The target is the water stress and hypersensitive response domain-containing protein from Olavius algarvensis associated proteobacterium Delta 3.

Target sequence, possibly a single domain: MTPNVRNPWAAGLLAVIWLISGCAGVNRRVEPPKMHFAGIQLKEISGLESTFQVDLRVINGNPMPLAIEGITCDLTVNERRFASGVSGENSKIAAYGTAVVSITLYSSILDVFKGVLTMEKEDTVEYILAGKVQLGGGVRPSTIPFKISGTLDAVTLQ

Starting minibinder: DEEDEEEFAEYVARYLRQLMRENGMGADGRLSLRRQARLFREAVREIKRRYRAFLRRKRRRRRQ

The two are predicted to dock like this:
């Protein structure tokens, strides 16, 4: 069977449909992912400099994967700047999936010590994690600010 | 005050390094959130206690 297109309008309509379909993915709108604090660990002390690993739980509520291309994060403890860091590591979060993303933050031991001095009780720590996530893949919005705050006196994961 | 805090910061660094070693903390170490919270509270108490003692010793030296 040799198909013979005798109707030029049908060929033109198919070409237009193909072009429309090809452009549909360029400016995809996404729901910003949800972010939760998942943990912090002191990782290294060299001289009077310290490093911490902060874990963020990132929840993708979209029907397609999200690519994370960069994160900036600042940690404030009891209204005092405590640590900051930038990550350029790439991460991918499956459609409707959840992932933990880790960031290295840097602080001085002097700043750690001064933070300790501001604590009224050993169990009472007010914190703010604030920063931005850079999404890849040509999505909108491509830069997602986040601000996560809380206290440690009420947090024991059970 | 500021000079005292800087002098004491070296002690804080040594104390925290030792605490990390004793509890398997660090690059490859993993602790539960409950154990981290306990160690955090212990560290805060100990650092404050030792700083107060450090300040008392400096006041006695000034009087001599």
């Amino acid at each position: 069977m040799t198909p013979n297109v005798r109707n030029p309008w049908a060929a033109g309509l198919l070409a237009v449909i193909w072009l429309i379909s090809g452009c549909a993915g360029v400016n995809r709108r996404v729901e910003p992912p949800k972010m939760h604090f998942a943990g912090i660990q002191l990782k290294e002390i060299s001289g009077l400099e310290s490093t911490f690993q902060v874990d963020l739980r990132v929840i993708n509520g979209n029907p397609m994967p999200l690519a994370i291309e960069g994160i900036t994060c600042d940690l404030t403890v009891n209204e005092r700047r405590f640590a900051s860091g930038v990550s350029g590591e790439n991460s991918k979060i499956a459609a409707y999936g959840t992932a933990v993303v880790s960031i290295t933050l840097y602080s001085s031991i002097l700043d750690v010590f001064k933070g300790v001095l501001t604590m009224e009780k050993e169990d009472t720590v007010e914190y703010i994690l604030a920063g931005k996530v850079q999404l890849g893949g040509g999505v909108r919005p491509s830069t997602i600010p986040f601000k996560i705050s809380g206290t440690l006196d009420a947090v024991t994961l059970q | 005050d500021e000079e005292d805090e800087e002098e004491f910061a070296e002690y804080v660094a040594r104390y925290l390094r030792q605490l990390m070693r004793e509890n398997g903390m660090g690059a490859d170490g993993r602790l539960s959130l409950r154990r981290q919270a306990r160690l955090f509270r212990e560290a805060v108490r100990e650092i404050k206690r030792r700083y107060r003692a450090f300040l008392r010793r400096k006041r006695r030296r000034r009087r001599q």

All structures and binding outcomes here are computed predictions, and none has been measured experimentally.

## Variant 1: M20A + R30Q

At a first pass, M20A + R30Q seems to weaken predicted binding greatly. Met20, in the binder's first helix, lies against the target's Leu42, Lys43 and Ile45, which alanine is too short to reach. Binder loop residue Arg30 only grazes the target's Gln41, and glutamine makes no lasting contact. Losing methionine's nonpolar bulk is the likelier cause, and the starting sequence remains the working design.

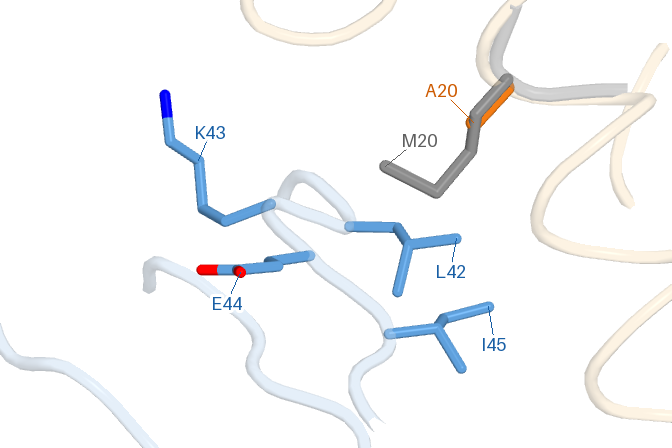
M20A beside target Leu42, Lys43 and Ile45, with the old side chain gray, the new one orange and target residues blue. The close-ups each come from a single predicted structure, whose polar contacts are dashed; some don't hold up in repeat predictions, and the text doesn't count them.

## Variant 2: A27P + G29A + Q36N

What A27P + G29A + Q36N does is improve predicted binding. In the binder's loop, Pro27 trades a backbone hydrogen bond to target Lys43 for contact with Glu44, while Ala29 and the unchanged Leu31 gain backbone hydrogen bonds to target Gln41. In the second helix, Asn36 hydrogen bonds to the backbone of target Ile40, which the longer glutamine only brushed.

Proline and alanine restrict backbone motion, so a stiffer loop may fit this target strand better. No substitution can be credited alone, and all three enter the working design.

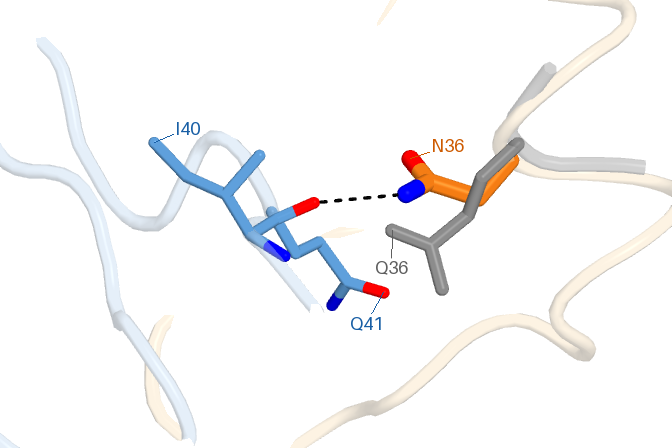
Q36N beside target Ile40 and Gln41.

## Variant 3: E5D + E10D

Consider E5D + E10D. It sharply lowers predicted binding. Both substitutions shorten an acidic side chain in the first helix. Asp5 keeps glutamate's salt bridge to target Lys114 and its contact with Phe113, but Asp10 scarcely reaches target Leu48, where Glu10 rested. The hydrogen bonds from binder Leu31 and Asn36 also disappear. Aspartate favors helices less than glutamate, which may unsettle the fit, and the pair is dropped.

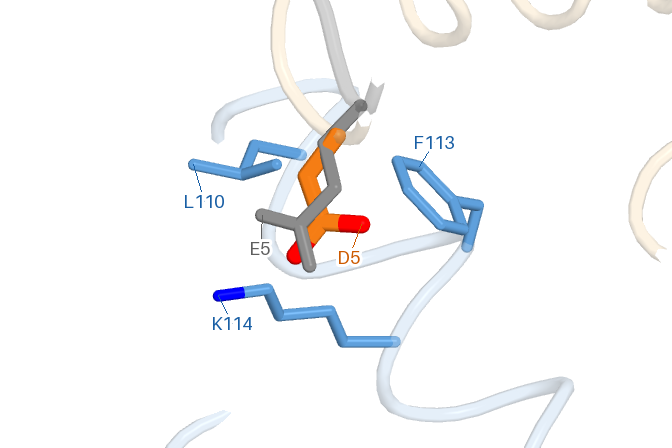
E5D beside target Leu110, Phe113 and Lys114.

## Variant 4: N36Q + K48R

On inspection, N36Q + K48R appears to reduce predicted binding. Restoring glutamine at position 36 removes the hydrogen bond to target Ile40. Arg48, farther along the second helix, keeps lysine's bond to the backbone of target Met119 and adds contact with Val116. Since arginine gives up no contact, the result suggests that asparagine's shorter reach matters at position 36. Neither change is kept.

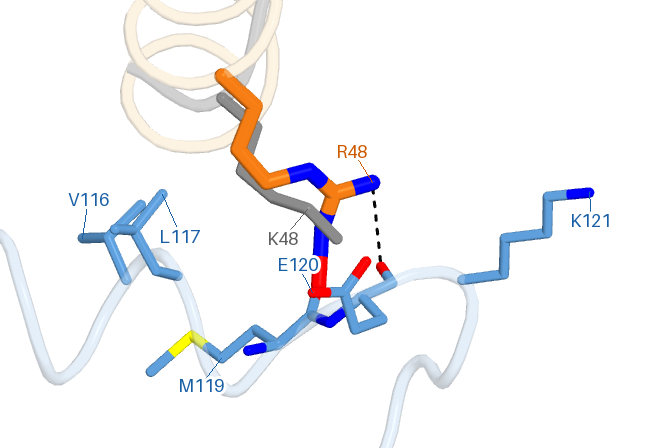
K48R beside target Val116, Leu117 and Met119.

## Variant 5: E5V + L31T + A37V

The effect of E5V + L31T + A37V is weaker predicted binding. Val5 still touches target Phe113 but cannot form a salt bridge with Lys114, a role that binder Glu2 takes over. Thr31, like leucine, hydrogen bonds to target Gln41. In the second helix, Val37 loses alanine's contact with target Leu157 and only skims Leu152. Both valines branch close to the backbone, which may suit these helices poorly. The working design stands.

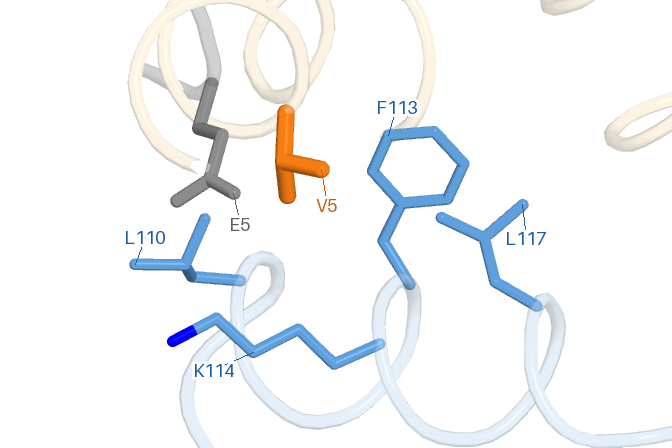
E5V beside target Leu110, Phe113, Lys114 and Leu117.

## Variant 6: E5M + L16P

Now take E5M + L16P. It severely impairs predicted binding, leaving no reliable placement for the binder. Methionine removes the charge that Glu5 offers target Lys114. Proline replaces Leu16, which rests on target Leu42 and Ile45. Inside a helix, proline also interrupts backbone hydrogen bonding, making it the stronger suspect. Both are discarded.

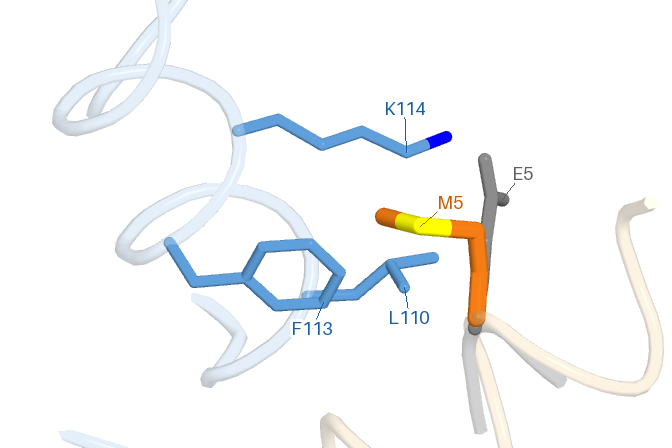
E5M, laid onto the earlier design's pose, beside target Leu110, Phe113 and Lys114.

## Variant 7: E5Q + L16I + R45Q

At first sight, E5Q + L16I + R45Q seems to harm predicted binding badly. The binding arrangement becomes uncertain, so only the former contacts offer clues. The glutamines neutralize Glu5, opposite target Lys114, and Arg45, opposite target Glu122. Isoleucine keeps position 16 nonpolar, but its different branching may fit target Leu42 and Ile45 less well. These effects cannot be separated, and the variant is set aside.

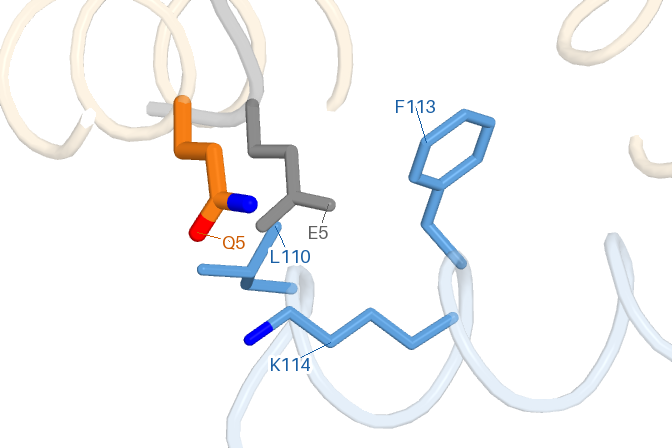
E5Q beside target Leu110, Phe113 and Lys114.

## Variant 8: L33I + R41I

What L33I + R41I does, in essence, is lower predicted binding. Both sites lie in the second helix, and the binder shifts on the target. Leu33 touched target Gln158, whereas Ile33 meets Ile40 and Phe52 and forms a backbone hydrogen bond with Ile40. Position 41 moves from target Asp123 and Ala154 to Glu122. A positive arginine plausibly suits this acidic neighborhood better than isoleucine, and the pair is not retained.

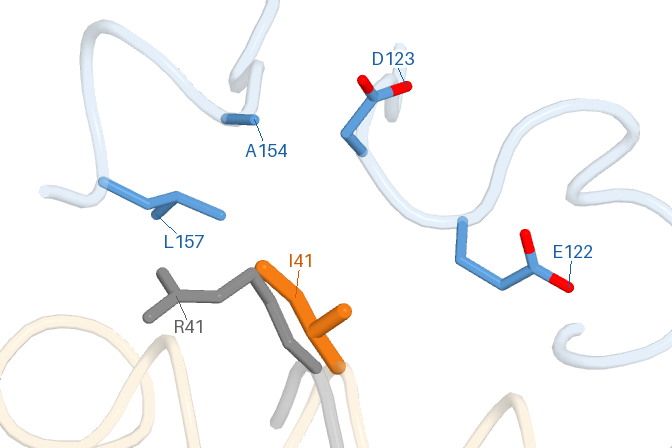
R41I beside target Glu122, Asp123, Ala154 and Leu157.

## Variant 9: L31I + R34E

Turn to L31I + R34E. It strengthens predicted binding. Ile31 loses the loop's backbone hydrogen bond to target Gln41, and position 34, in the second helix, has no persistent target contact before or after. Elsewhere, binder Glu5 gains contact with target Leu117, Glu6 with Leu110 and Ile47 with Phe113, while the salt bridge from Glu5 to target Lys114 lapses.

The contacts at the substituted sites do not explain the gain, but that salt bridge appears dispensable. Both substitutions join the working design.

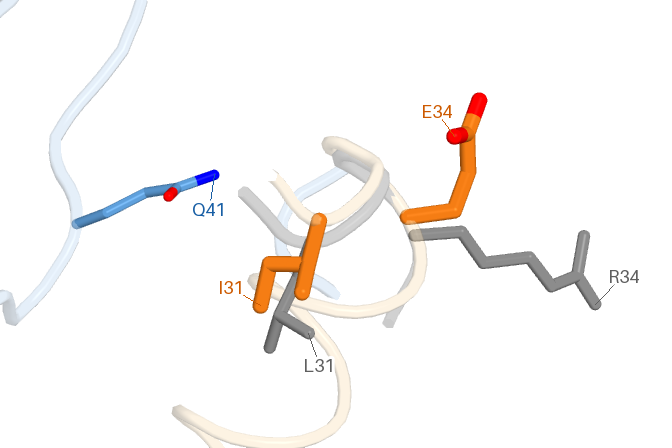
L31I + R34E, shown with target Gln41.

## Variant 10: N36K + Y51H

On examination, N36K + Y51H appears to cut predicted binding steeply. Lys36 forfeits asparagine's hydrogen bond to target Ile40, as the similarly long glutamine did. In the second helix, Tyr51 spans target Phe113 and Leu117, but the smaller histidine retains only Leu117. Either loss could contribute, and the working design is unchanged.

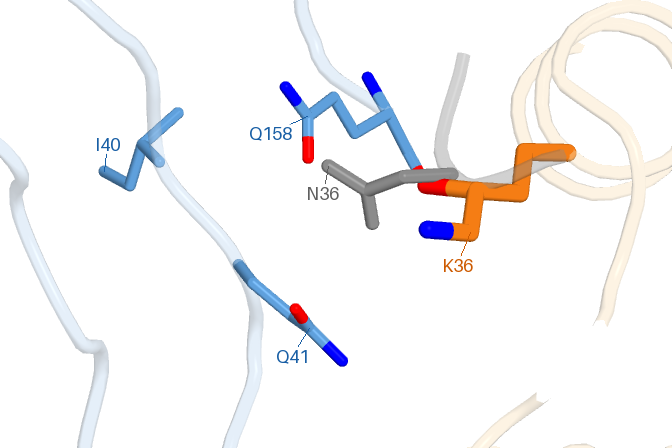
N36K beside target Ile40, Gln41 and Gln158.

## Variant 11: G26E + A37Y

The result of G26E + A37Y is much weaker predicted binding. In the loop, Glu26 loses glycine's faint contact with target Lys43. Tyr37 keeps alanine's contact with target Leu157, adds Asp153 and hydrogen bonds to the backbone of Ala154. However, binder Ala29 and Asn36 lose hydrogen bonds to target Lys43 and Ile40. The large ring may displace the binder, or the loop may need glycine's flexibility at position 26. Neither is adopted.

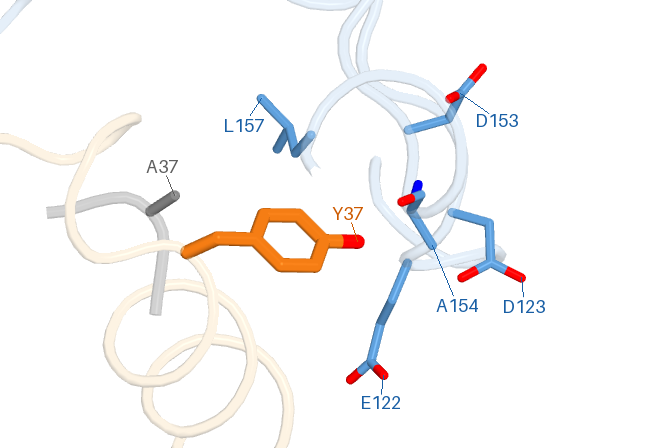
A37Y beside target Asp153, Ala154 and Leu157.

## Variant 12: R17H + I31N + R41Y

Consider R17H + I31N + R41Y. It greatly reduces predicted binding, and no dependable complex emerges. Arg17, in the first helix, lies along target Ile45 and hydrogen bonds to the backbone of Gly47, a reach histidine probably cannot match. Asn31 makes a loop position near target Gln41 polar, and Tyr41 replaces a flexible, charged side chain beside target Ala154 with a ring. The cause is unresolved, and all are dropped.

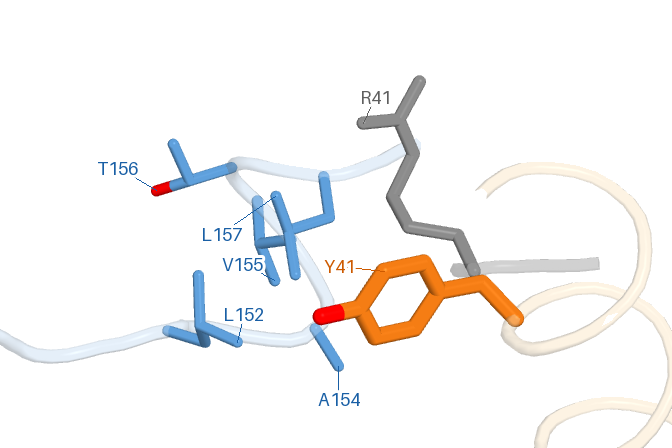
R41Y beside target Leu152, Ala154 and Leu157.

## Variant 13: A13F + Y51W

At a first pass, A13F + Y51W seems to damage predicted binding heavily. The binder can no longer be positioned with confidence. Ala13, in the first helix, sits against target Ile109, where phenylalanine may find too little room. Tryptophan likewise enlarges the ring facing target Phe113 and Leu117. Crowding is a reasonable inference, and the working design stays.

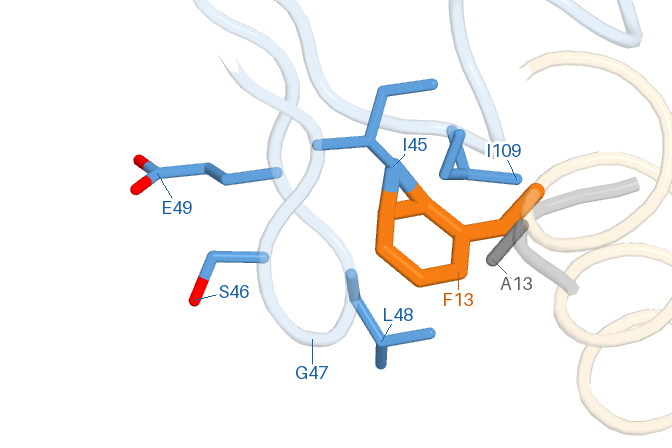
A13F beside target Ile45, Leu48 and Ile109.

## Variant 14: L16D + I31Y + K48N

What L16D + I31Y + K48N does is sharply depress predicted binding, with no trustworthy fit remaining. Aspartate puts a charge where Leu16 meets the nonpolar target residues Leu42 and Ile45, which is probably costly. Tyr31 adds bulk near target Gln41, and Asn48 shortens a side chain that reached target Val116. Every replacement of Leu16 accompanies a large predicted loss, though none is tested alone. The variant is discarded.

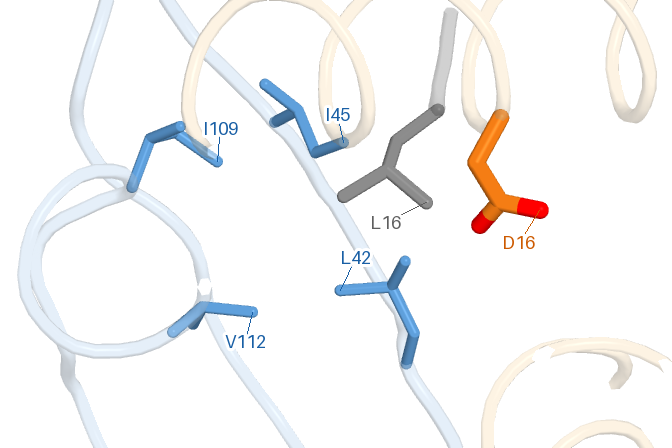
L16D, laid onto the earlier design's pose, beside target Leu42, Ile45, Ile109 and Val112.

## Variant 15: E10P + R21A

Now take E10P + R21A. It improves predicted binding. Glu10 by now makes only glancing contact with target Leu48, whereas Pro10 settles against it. Position 21, also in the first helix, has no sustained target contact as arginine or alanine. Proline's nonpolar ring may suit leucine better than either acid tried here, despite its usual cost in a helix. Ala21 could also contribute, and both pass into the working design.

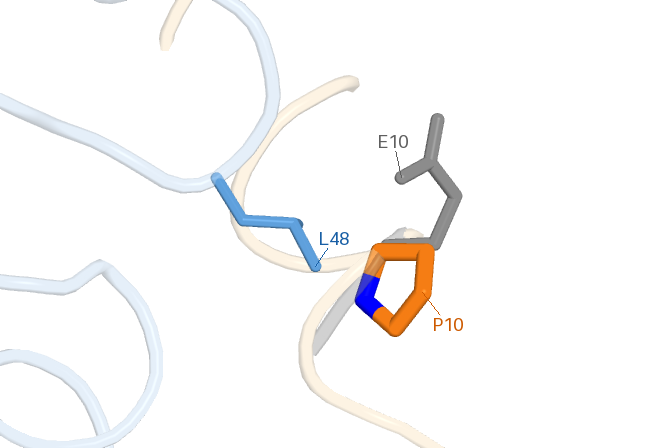
E10P beside target Leu48.

## Variant 16: V12A + R17E

On inspection, V12A + R17E appears to weaken predicted binding drastically. No convincing binding mode remains. Alanine trims Val12, which nestles against target Ile109 and Phe113 from the first helix. Glutamate cannot donate the hydrogen bond that Arg17 gives the backbone of target Gly47. Each plausibly removes an anchor, and neither is kept.

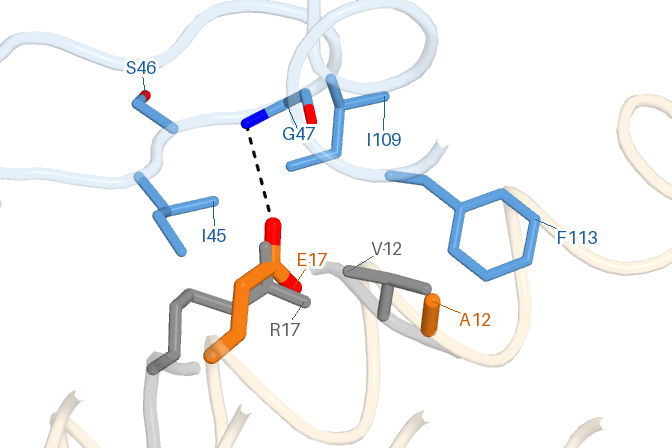
V12A + R17E beside target Ile45, Gly47, Ile109 and Phe113.

## Variant 17: E6D + A9Q + I47V

The effect of E6D + A9Q + I47V is a large fall in predicted binding, with the binder's position left in doubt. Glu6 and Ala9, in the first helix, both touch target Leu110, so aspartate may fall short while glutamine may crowd it. Valine shortens Ile47, which reaches target Phe113 and Val116 from the second helix. Small misfits may add up, and the variant is not retained.

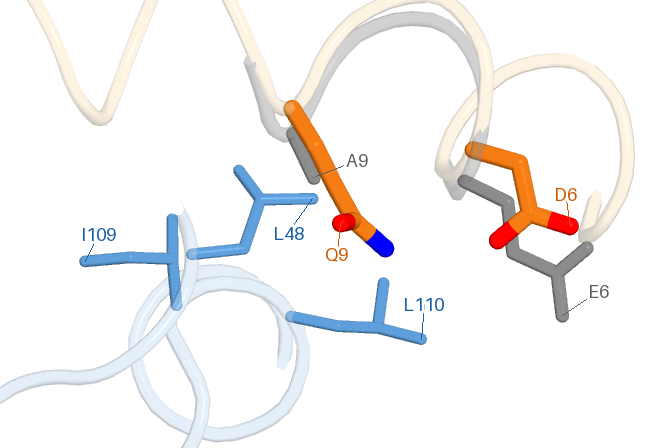
E6D + A9Q, laid onto the earlier design's pose, beside target Leu48, Ile109 and Leu110.

## The final design

The best design is variant 15, carrying E10P + R21A + A27P + G29A + L31I + R34E + Q36N. Its interface is confidently modelled, and its predicted binding is far better than that of the starting design.

Final sequence: DEEDEEEFAPYVARYLRQLMAENGMGPDARISLERNARLFREAVREIKRRYRAFLRRKRRRRRQ

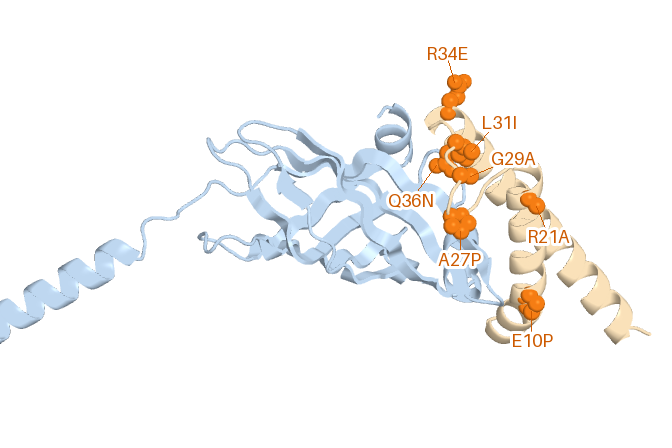
The final complex, with the target pale blue, the binder pale orange and side chains that differ from the start as orange spheres.

## What the target asks of a binder

The predictions favor closely fitted nonpolar side chains against the target helix bearing Ile109, Phe113, Val116 and Leu117. The binder supplies Val12 and a small Ala13 at Ile109, and surrounds Phe113 with Phe8, Val12, Ile47 and Tyr51. Binder Leu16 and Met20 cover the target strand around Ile45, Pro10 meets target Leu48, and Phe40 and Val44 meet target Met119.

Among polar contacts, the predictions favor a short amide at binder position 36 for the backbone of target Ile40, and long donors at 17 and 48 for the backbones of target Gly47 and Met119. A loop with Pro27, Ala29 and Ile31 follows target Gln41 to Glu44, forming backbone hydrogen bonds in the final model. Complementary charges complete the interface, with binder Glu2 opposite target Lys114 and Arg41 and Arg45 beside target Glu122.

The predictions argue against shrinking binder positions 12, 20 or 47, enlarging 9, 13 or 37, lengthening 36, and replacing Leu16, Arg17 or Tyr51. Because every variant combines substitutions, these preferences remain inferences. They favor preserving the nonpolar core while refining its edges, and judging any new contact by what it displaces.